The binder covers a surface of Saccharomyces cerevisiae sulfiredoxin where strands, loops and a short helix meet, presenting a hydrophobic patch edged with charged side chains.

The target sequence is: MSLQSNSVKPTEIPLSEIRRPLAPVLDPQKIDAMVATMKGIPTASKTCSLEQAEAAASAGELPPVDVLGVRVKGQTLYYAFGGCHRLQAYDRRARETQNAAFPVRCRVLPATPRQIRMYLGSSLDIE

The starting design, a helical minibinder of 63 residues, is: SPEAASRRFLVALVRFFDRYERRYRRARSRGGKRRVLRRLRRVLQYVAETDDPVIAAELLEAN

Predicted starting complex, target first:
Amino acid sequence: MSLQSNSVKPTEIPLSEIRRPLAPVLDPQKIDAMVATMKGIPTASKTCSLEQAEAAASAGELPPVDVLGVRVKGQTLYYAFGGCHRLQAYDRRARETQNAAFPVRCRVLPATPRQIRMYLGSSLDIE
Amino acid sequence: SPEAASRRFLVALVRFFDRYERRYRRARSRGGKRRVLRRLRRVLQYVAETDDPVIAAELLEAN
Repeated sequence: MSLQSNSVKPTEIPLSEIRRPLAPVLDPQKIDAMVATMKGIPTASKTCSLEQAEAAASAGELPPVDVLGVRVKGQTLYYAFGGCHRLQAYDRRARETQNAAFPVRCRVLPATPRQIRMYLGSSLDIE
Repeated sequence: SPEAASRRFLVALVRFFDRYERRYRRARSRGGKRRVLRRLRRVLQYVAETDDPVIAAELLEAN
């Protein structure tokens, strides 16, 4: 069985469609390095070696952001529980380019509302 | 591989939510339900603080 058929290719999702219910704890230097890498200037950080930054810059892309795709009322809602630094880098790029829908490379796993029902309630600002 | 680590993380995340949904339903008091939500939120905060999907998956699998 081919591992490639099980490797869902990343897809682009507008930044404005990605829900981010967790308050991040951020390292600004890491965000700066990721933005530079997105611009083709590999920059190391505390958790990303120069070799890793060079590989990402050579591909012209950050690693895909992992999201859950939840189908609700005929729409798909995208939830990110990881990748907070990458998403902040995308936020900066969105501001710089004046495009709130800046395309984000994502890897999407489908999920049902039942699987995250308890959390979906809390993410409706009822916490 | 990066793809396998990413999928492991996402699968672990779905399973984690399934476990916590069950724990939430089974808690018999409002205080018990609030403690379940607080723990879930705390684990997810630790997951959000790491950018390594393997570490994130291990955190989810252990909780």

The binder's first helix runs from target Asp66 and Arg107 across Leu68 and Phe81 to the target helix bearing Gln115, Met118 and Tyr119. Its second helix passes over target Met118 and Tyr119 towards the loop containing Leu22 and Val25. Every structure and effect on binding described here is a computed estimate, presumably reasonable but never measured. Substitutions always refer to the binder.

The first trial assesses p.Phe9Tyr, in the first helix, and the verdict is a predicted gain. Either ring rests against target Asp66. A hydroxyl may suit this polar edge, although the unchanged contact does not establish why. Tyr9 is carried forward.

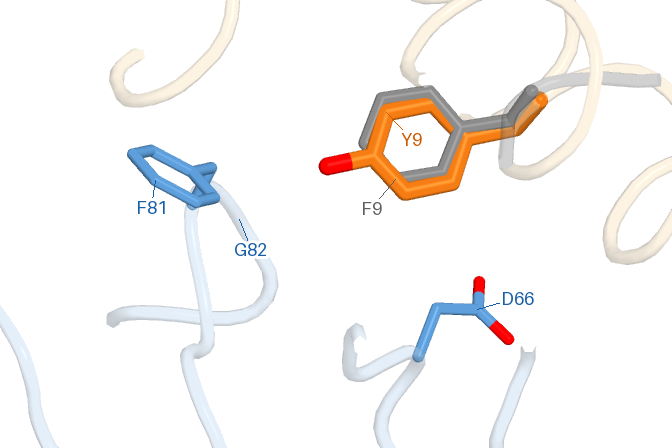
The p.Phe9Tyr substitution, with the old side chain in gray, the new one in orange, and target Asp66, Phe81 and Gly82 in blue. Here and below, any dashes link polar atoms that lie close in one sampled model; the discussion ignores those that don't recur across predictions.

The predicted consequence of combining p.Ser6Asn, p.Leu10Trp, p.Phe17Glu and p.Asp18Tyr in the first helix is greatly weakened binding. Beforehand, binder Ser6 hydrogen-bonds to target Asp66 and Arg107, binder Asp18 to target Gln115, and binder Leu10 and Phe17 cover the hydrophobic patch. The variant cannot be placed reliably. Burying a carboxylate in place of Phe17 is plausibly costly, but no substitution is isolated, and all are discarded.

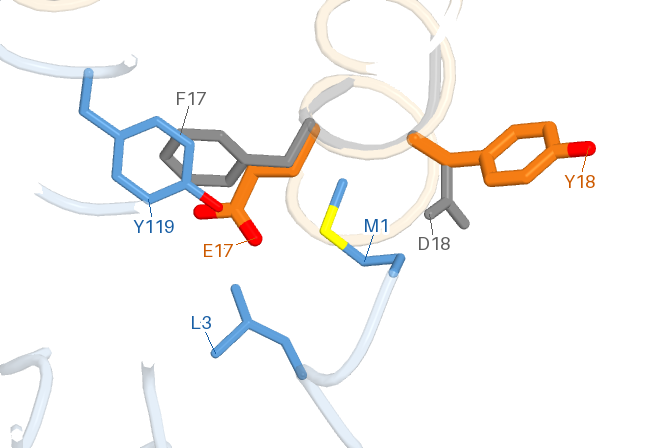
The p.Phe17Glu and p.Asp18Tyr substitutions with target Met1, Leu3 and Tyr119, the old binder overlaid on the new pose.

The modelled affinity conferred by p.Leu40Met, p.Arg41Asp and p.Glu49Asp in the second helix, with p.Ile55Glu in the third, exceeds that of the best design so far. Binder Met40, like leucine, lies against target Met118 and Tyr119. Binder Asp41 adds a hydrogen bond to the existing contact with target Tyr119, while binder Asp49 exchanges packing against target Val25 for a bond to its backbone. Position 55 makes no lasting contact either way. All four are kept, with their separate contributions unresolved by this trial.

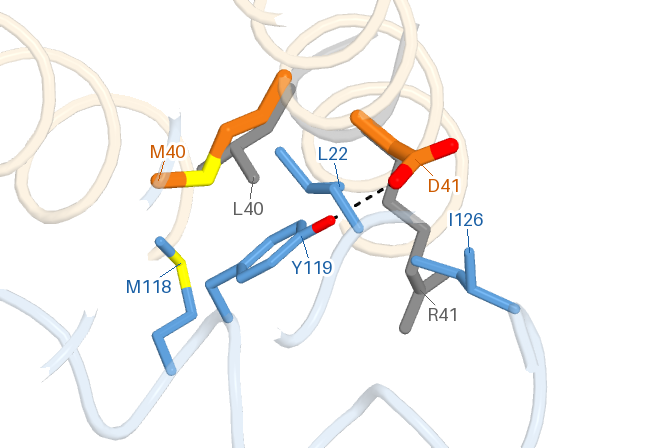
The p.Leu40Met and p.Arg41Asp substitutions beside target Leu22, Met118, Tyr119 and Ile126.

The expected effect of the reversion p.Asp41Arg is that binding gets weaker. Arginine gives up both the hydrogen bond and the packing with target Tyr119 and only grazes target Ser122 and Ile126. This suggests that binder Asp41 contributes to the preceding gain, and it stays.

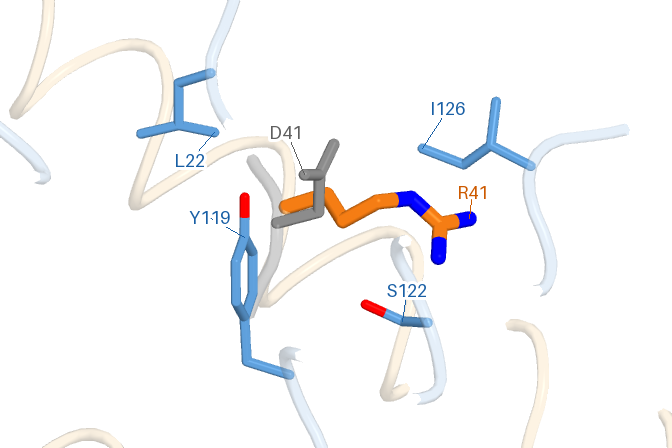
The p.Asp41Arg substitution among target Leu22, Tyr119, Ser122 and Ile126.

For p.Asp41Tyr, the computed verdict is a large loss. Whereas aspartate bonds to target Tyr119, the tyrosine variant has no dependable binding geometry. A bulky ring may fit poorly where a short carboxylate sits, though no contacts are available to confirm this. The substitution is rejected.

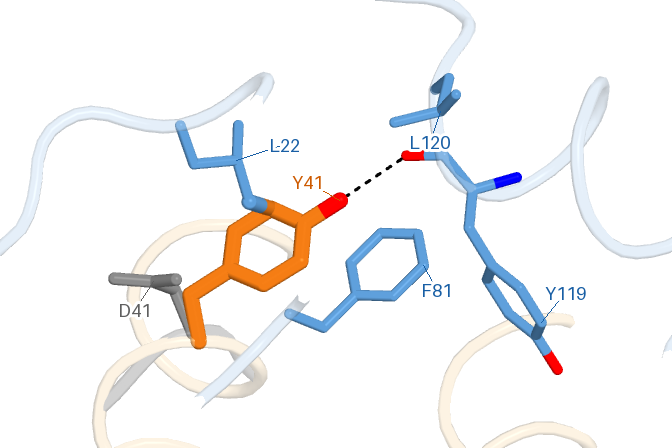
The p.Asp41Tyr substitution with target Leu22, Phe81, Tyr119 and Leu120, the old binder overlaid on the new pose.

The predicted consequence of p.Glu21Asp, in the first helix, is roughly preserved binding. Both acids form a salt bridge with target Arg114, although the shorter one no longer reaches target Met118. Charge may therefore matter more than length here. The binder retains Glu21.

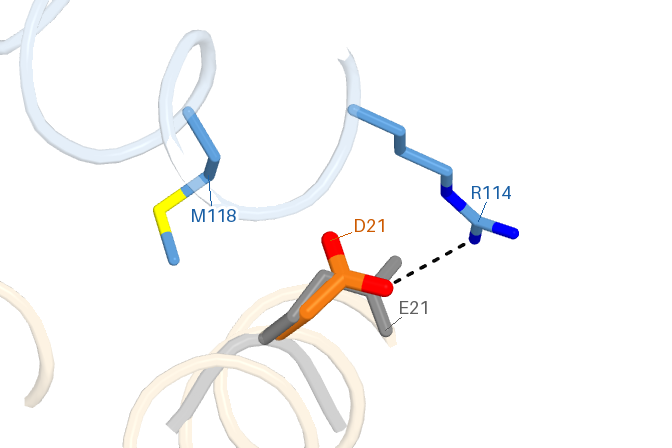
The p.Glu21Asp substitution beside target Arg114 and Met118.

The modelled affinity conferred by p.Leu10Met trails that of the best design so far by a wide margin. Leucine nestles against target Asp66, Val67, Arg107 and Leu109; methionine keeps the others but trades Val67 for Val108. A branched side chain may fill this site on the strands better than a flexible, linear one, though so modest a shift hardly explains the size of the loss. Binder Leu10 remains.

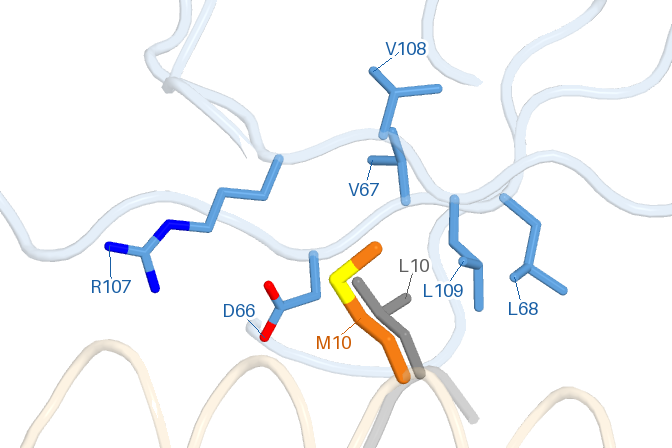
The p.Leu10Met substitution against target Asp66 to Leu68 and Arg107 to Leu109.

The expected effect of p.Tyr9Phe and p.Tyr24Phe in the first helix, with p.Leu37Arg and p.Asp41Arg in the second, is much weaker binding. The phenylalanines keep their respective contacts with target Asp66 and Met118. Binder Arg37 retains leucine's contact with target Met118, and both arginines hydrogen-bond to the backbone of that target helix. Those bonds apparently fail to compensate in a variant that surrenders both Tyr9 and Asp41, and the set is dropped.

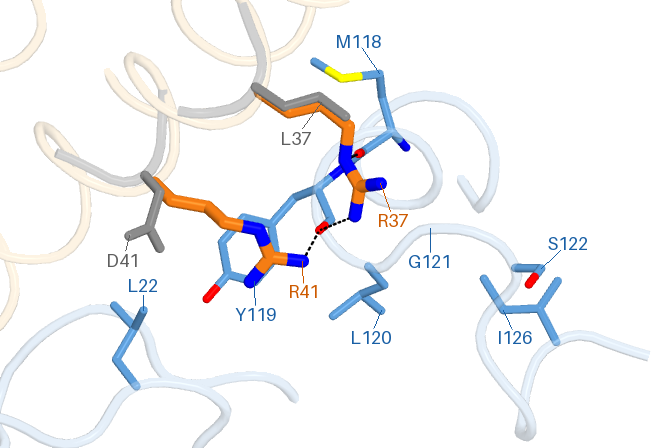
The p.Leu37Arg and p.Asp41Arg substitutions near target Leu22, Met118 to Ser122, and Ile126.

A trial of p.Asp49Glu returns an essentially neutral prediction. Glutamate leans on target Val25 instead of bonding to its backbone, and binder Ala48 loses touch with target Leu22 and Pro24. The backbone bond thus seems dispensable, with either acid tolerated beside this loop. Asp49 stays in the binder.

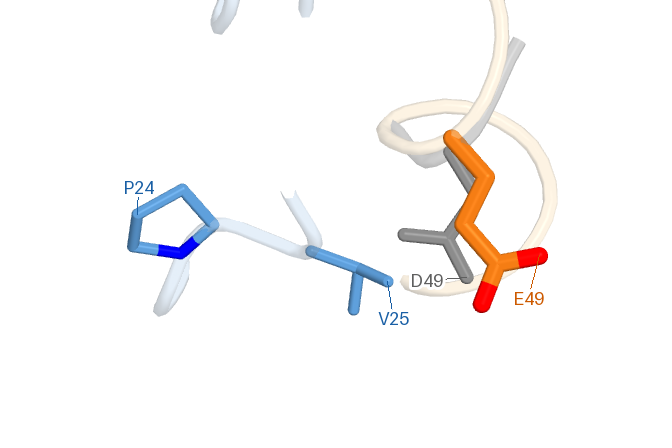
The p.Asp49Glu substitution beside target Pro24 and Val25.

The computed consequence of p.Phe17Met, p.Arg25Glu, p.Asp41Arg and p.Leu59Ala, spread over all three helices, is greatly weakened binding. Binder Met17 still meets target Phe81 and Tyr119 but lacks the ring's reach to Leu68, Gln115 and Ile116. Binder Arg41 leaves target Tyr119 for the backbone of Ser122 and Asp125. Binder Glu25 removes a positive charge close to target Arg114, and position 59 stays off the interface. Poorer packing and the loss of Asp41 probably outweigh any electrostatic relief. None is kept.

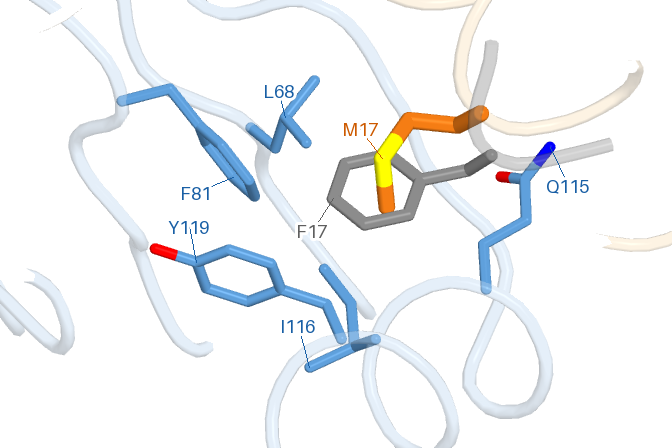
The p.Phe17Met substitution among target Leu68, Phe81, Gln115, Ile116 and Tyr119.

The predicted affinity conferred by p.Ser6His, p.Tyr9Leu and p.Tyr20Leu in the first helix, with p.Gln45Val in the second, falls far below that of the best design so far. Beforehand, binder Ser6 bonds to target Asp66 and Arg107 and binder Tyr9 rests on Asp66, while positions 20 and 45 are marginal. The variant's placement is too uncertain to assign contacts. Histidine may crowd the serine's site, but the cause is unresolved, and the set is rejected.

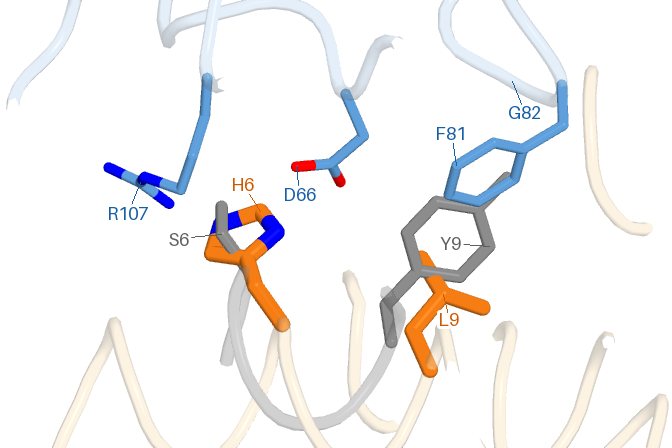
The p.Ser6His and p.Tyr9Leu substitutions with target Asp66, Phe81, Gly82 and Arg107.

The expected effect of p.Leu37Phe is that binding gets stronger. From this position in the second helix, leucine touches target Met118, whereas phenylalanine also reaches Tyr119. The broader ring presumably covers these methionine and aromatic side chains more fully. Phe37 is carried forward.

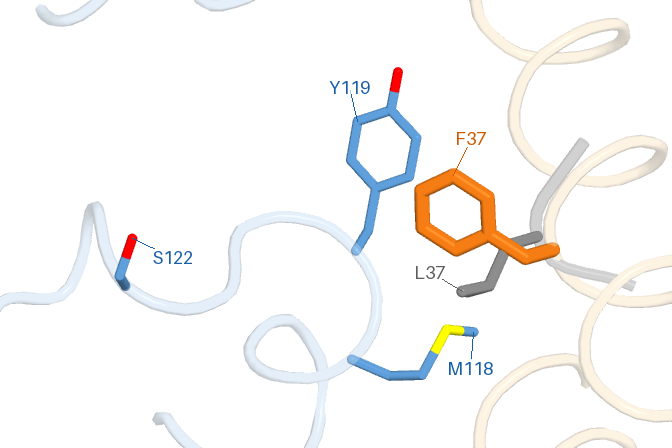
The p.Leu37Phe substitution beside target Met118, Tyr119 and Ser122.

When p.Asp41Arg is assessed on this new background, the verdict is a large predicted loss. Arginine here stays against target Tyr119 but lacks aspartate's hydrogen bond, which suggests that contact alone is insufficient. Contacts along the binder's first helix also shift, so the bond may not be the whole explanation. Asp41 is again retained.

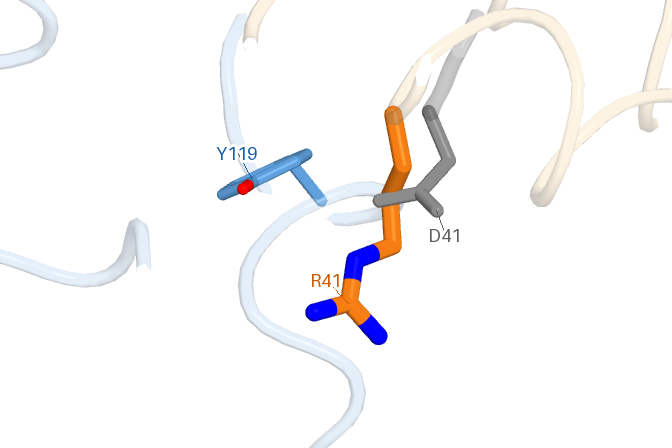
The p.Asp41Arg substitution beside target Tyr119.

The modelled consequence of p.Arg7Ser and p.Glu21Asp in the first helix, with p.Phe37Arg and p.Gln45Arg in the second, is weakened binding. Binder Ser7 replaces glancing contacts with a hydrogen bond to target Ser5, binder Asp21 keeps the salt bridge to target Arg114, and position 45 still only brushes target Leu22. Binder Arg37 stays on target Met118 and Tyr119 and adds bonds to their backbone. A charged group may suit that surface less well than a phenyl ring, but its effect is not isolated. All four are discarded.

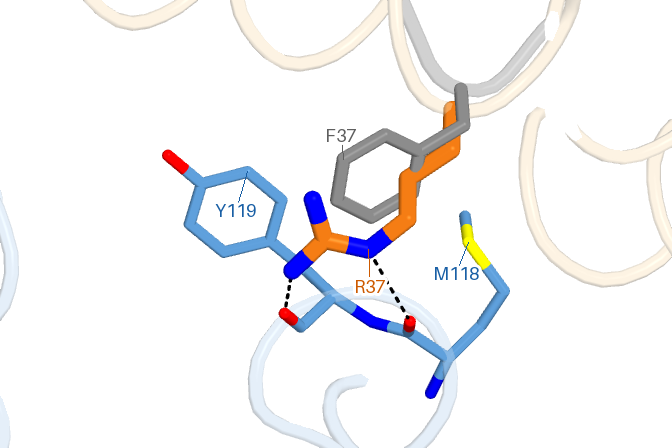
The p.Phe37Arg substitution against target Met118 and Tyr119.

The predicted affinity conferred by p.Glu3Ala, p.Arg7Leu and p.Tyr20Ser in the first helix, with p.Lys33Arg in the second, slightly exceeds that of the best design so far. Binder Ala3 largely withdraws from target Arg107, and binder Leu7 skims target Val8 and Leu109 rather than Ser7 and Val8. Position 20 remains at the fringe of target Met118, and position 33 has no stable partner. Binder Gln45 gains a bond to the backbone of target Ala23, but these peripheral changes offer no clear explanation. All four are kept.

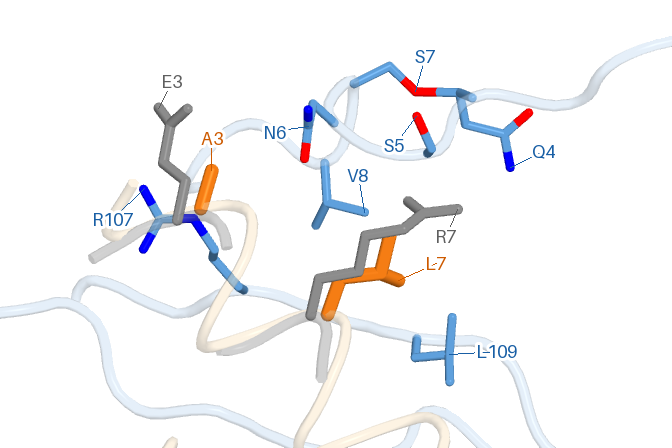
The p.Arg7Leu and p.Glu3Ala substitutions near target Gln4 to Val8, Arg107 and Leu109.

This variant is the best overall, with a confidently modelled interface and far better predicted binding than the starting design. It carries p.Glu3Ala, p.Arg7Leu, p.Phe9Tyr, p.Tyr20Ser, p.Lys33Arg, p.Leu37Phe, p.Leu40Met, p.Arg41Asp, p.Glu49Asp and p.Ile55Glu.

Its sequence is: SPAAASLRYLVALVRFFDRSERRYRRARSRGGRRRVFRRMDRVLQYVADTDDPVEAAELLEAN

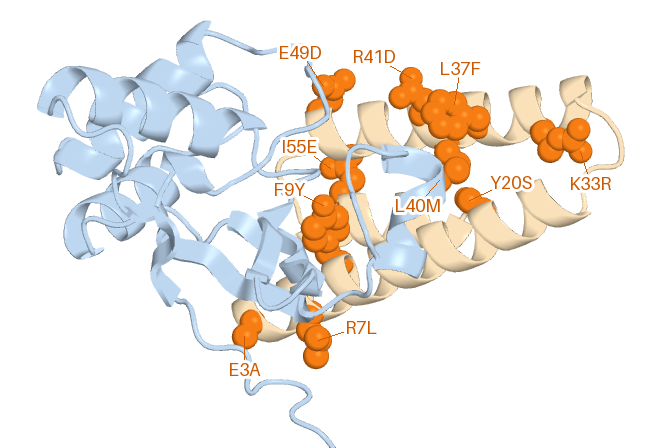
The final complex, with the target in pale blue, the binder in pale orange, and side chains that differ from the start as orange spheres.

For this target, the predictions favor a first helix that lays Leu10, Leu13, Val14 and Phe17 over the hydrophobic patch around target Leu68 and Phe81. Leucine at position 10 is supported by a single substitution, and the ring at 17 only by combined ones. At the polar edge, they favor tyrosine at 9 against target Asp66, alongside a small hydrogen-bonding serine at 6, which is never tested alone. In the second helix, they favor covering target Met118 and Tyr119 with an aromatic ring at 37 and hydrophobic side chains at 40 and 44, with aspartate at 41 bonding to Tyr119. Either acid serves at 21 and 49, and binder Asp51 borders the interface with a salt bridge to target Lys30. The predictions argue against methionine at 10 and arginine or tyrosine at 41 and, more tentatively, against replacing the rings at 17 and 37 with charged or flexible side chains.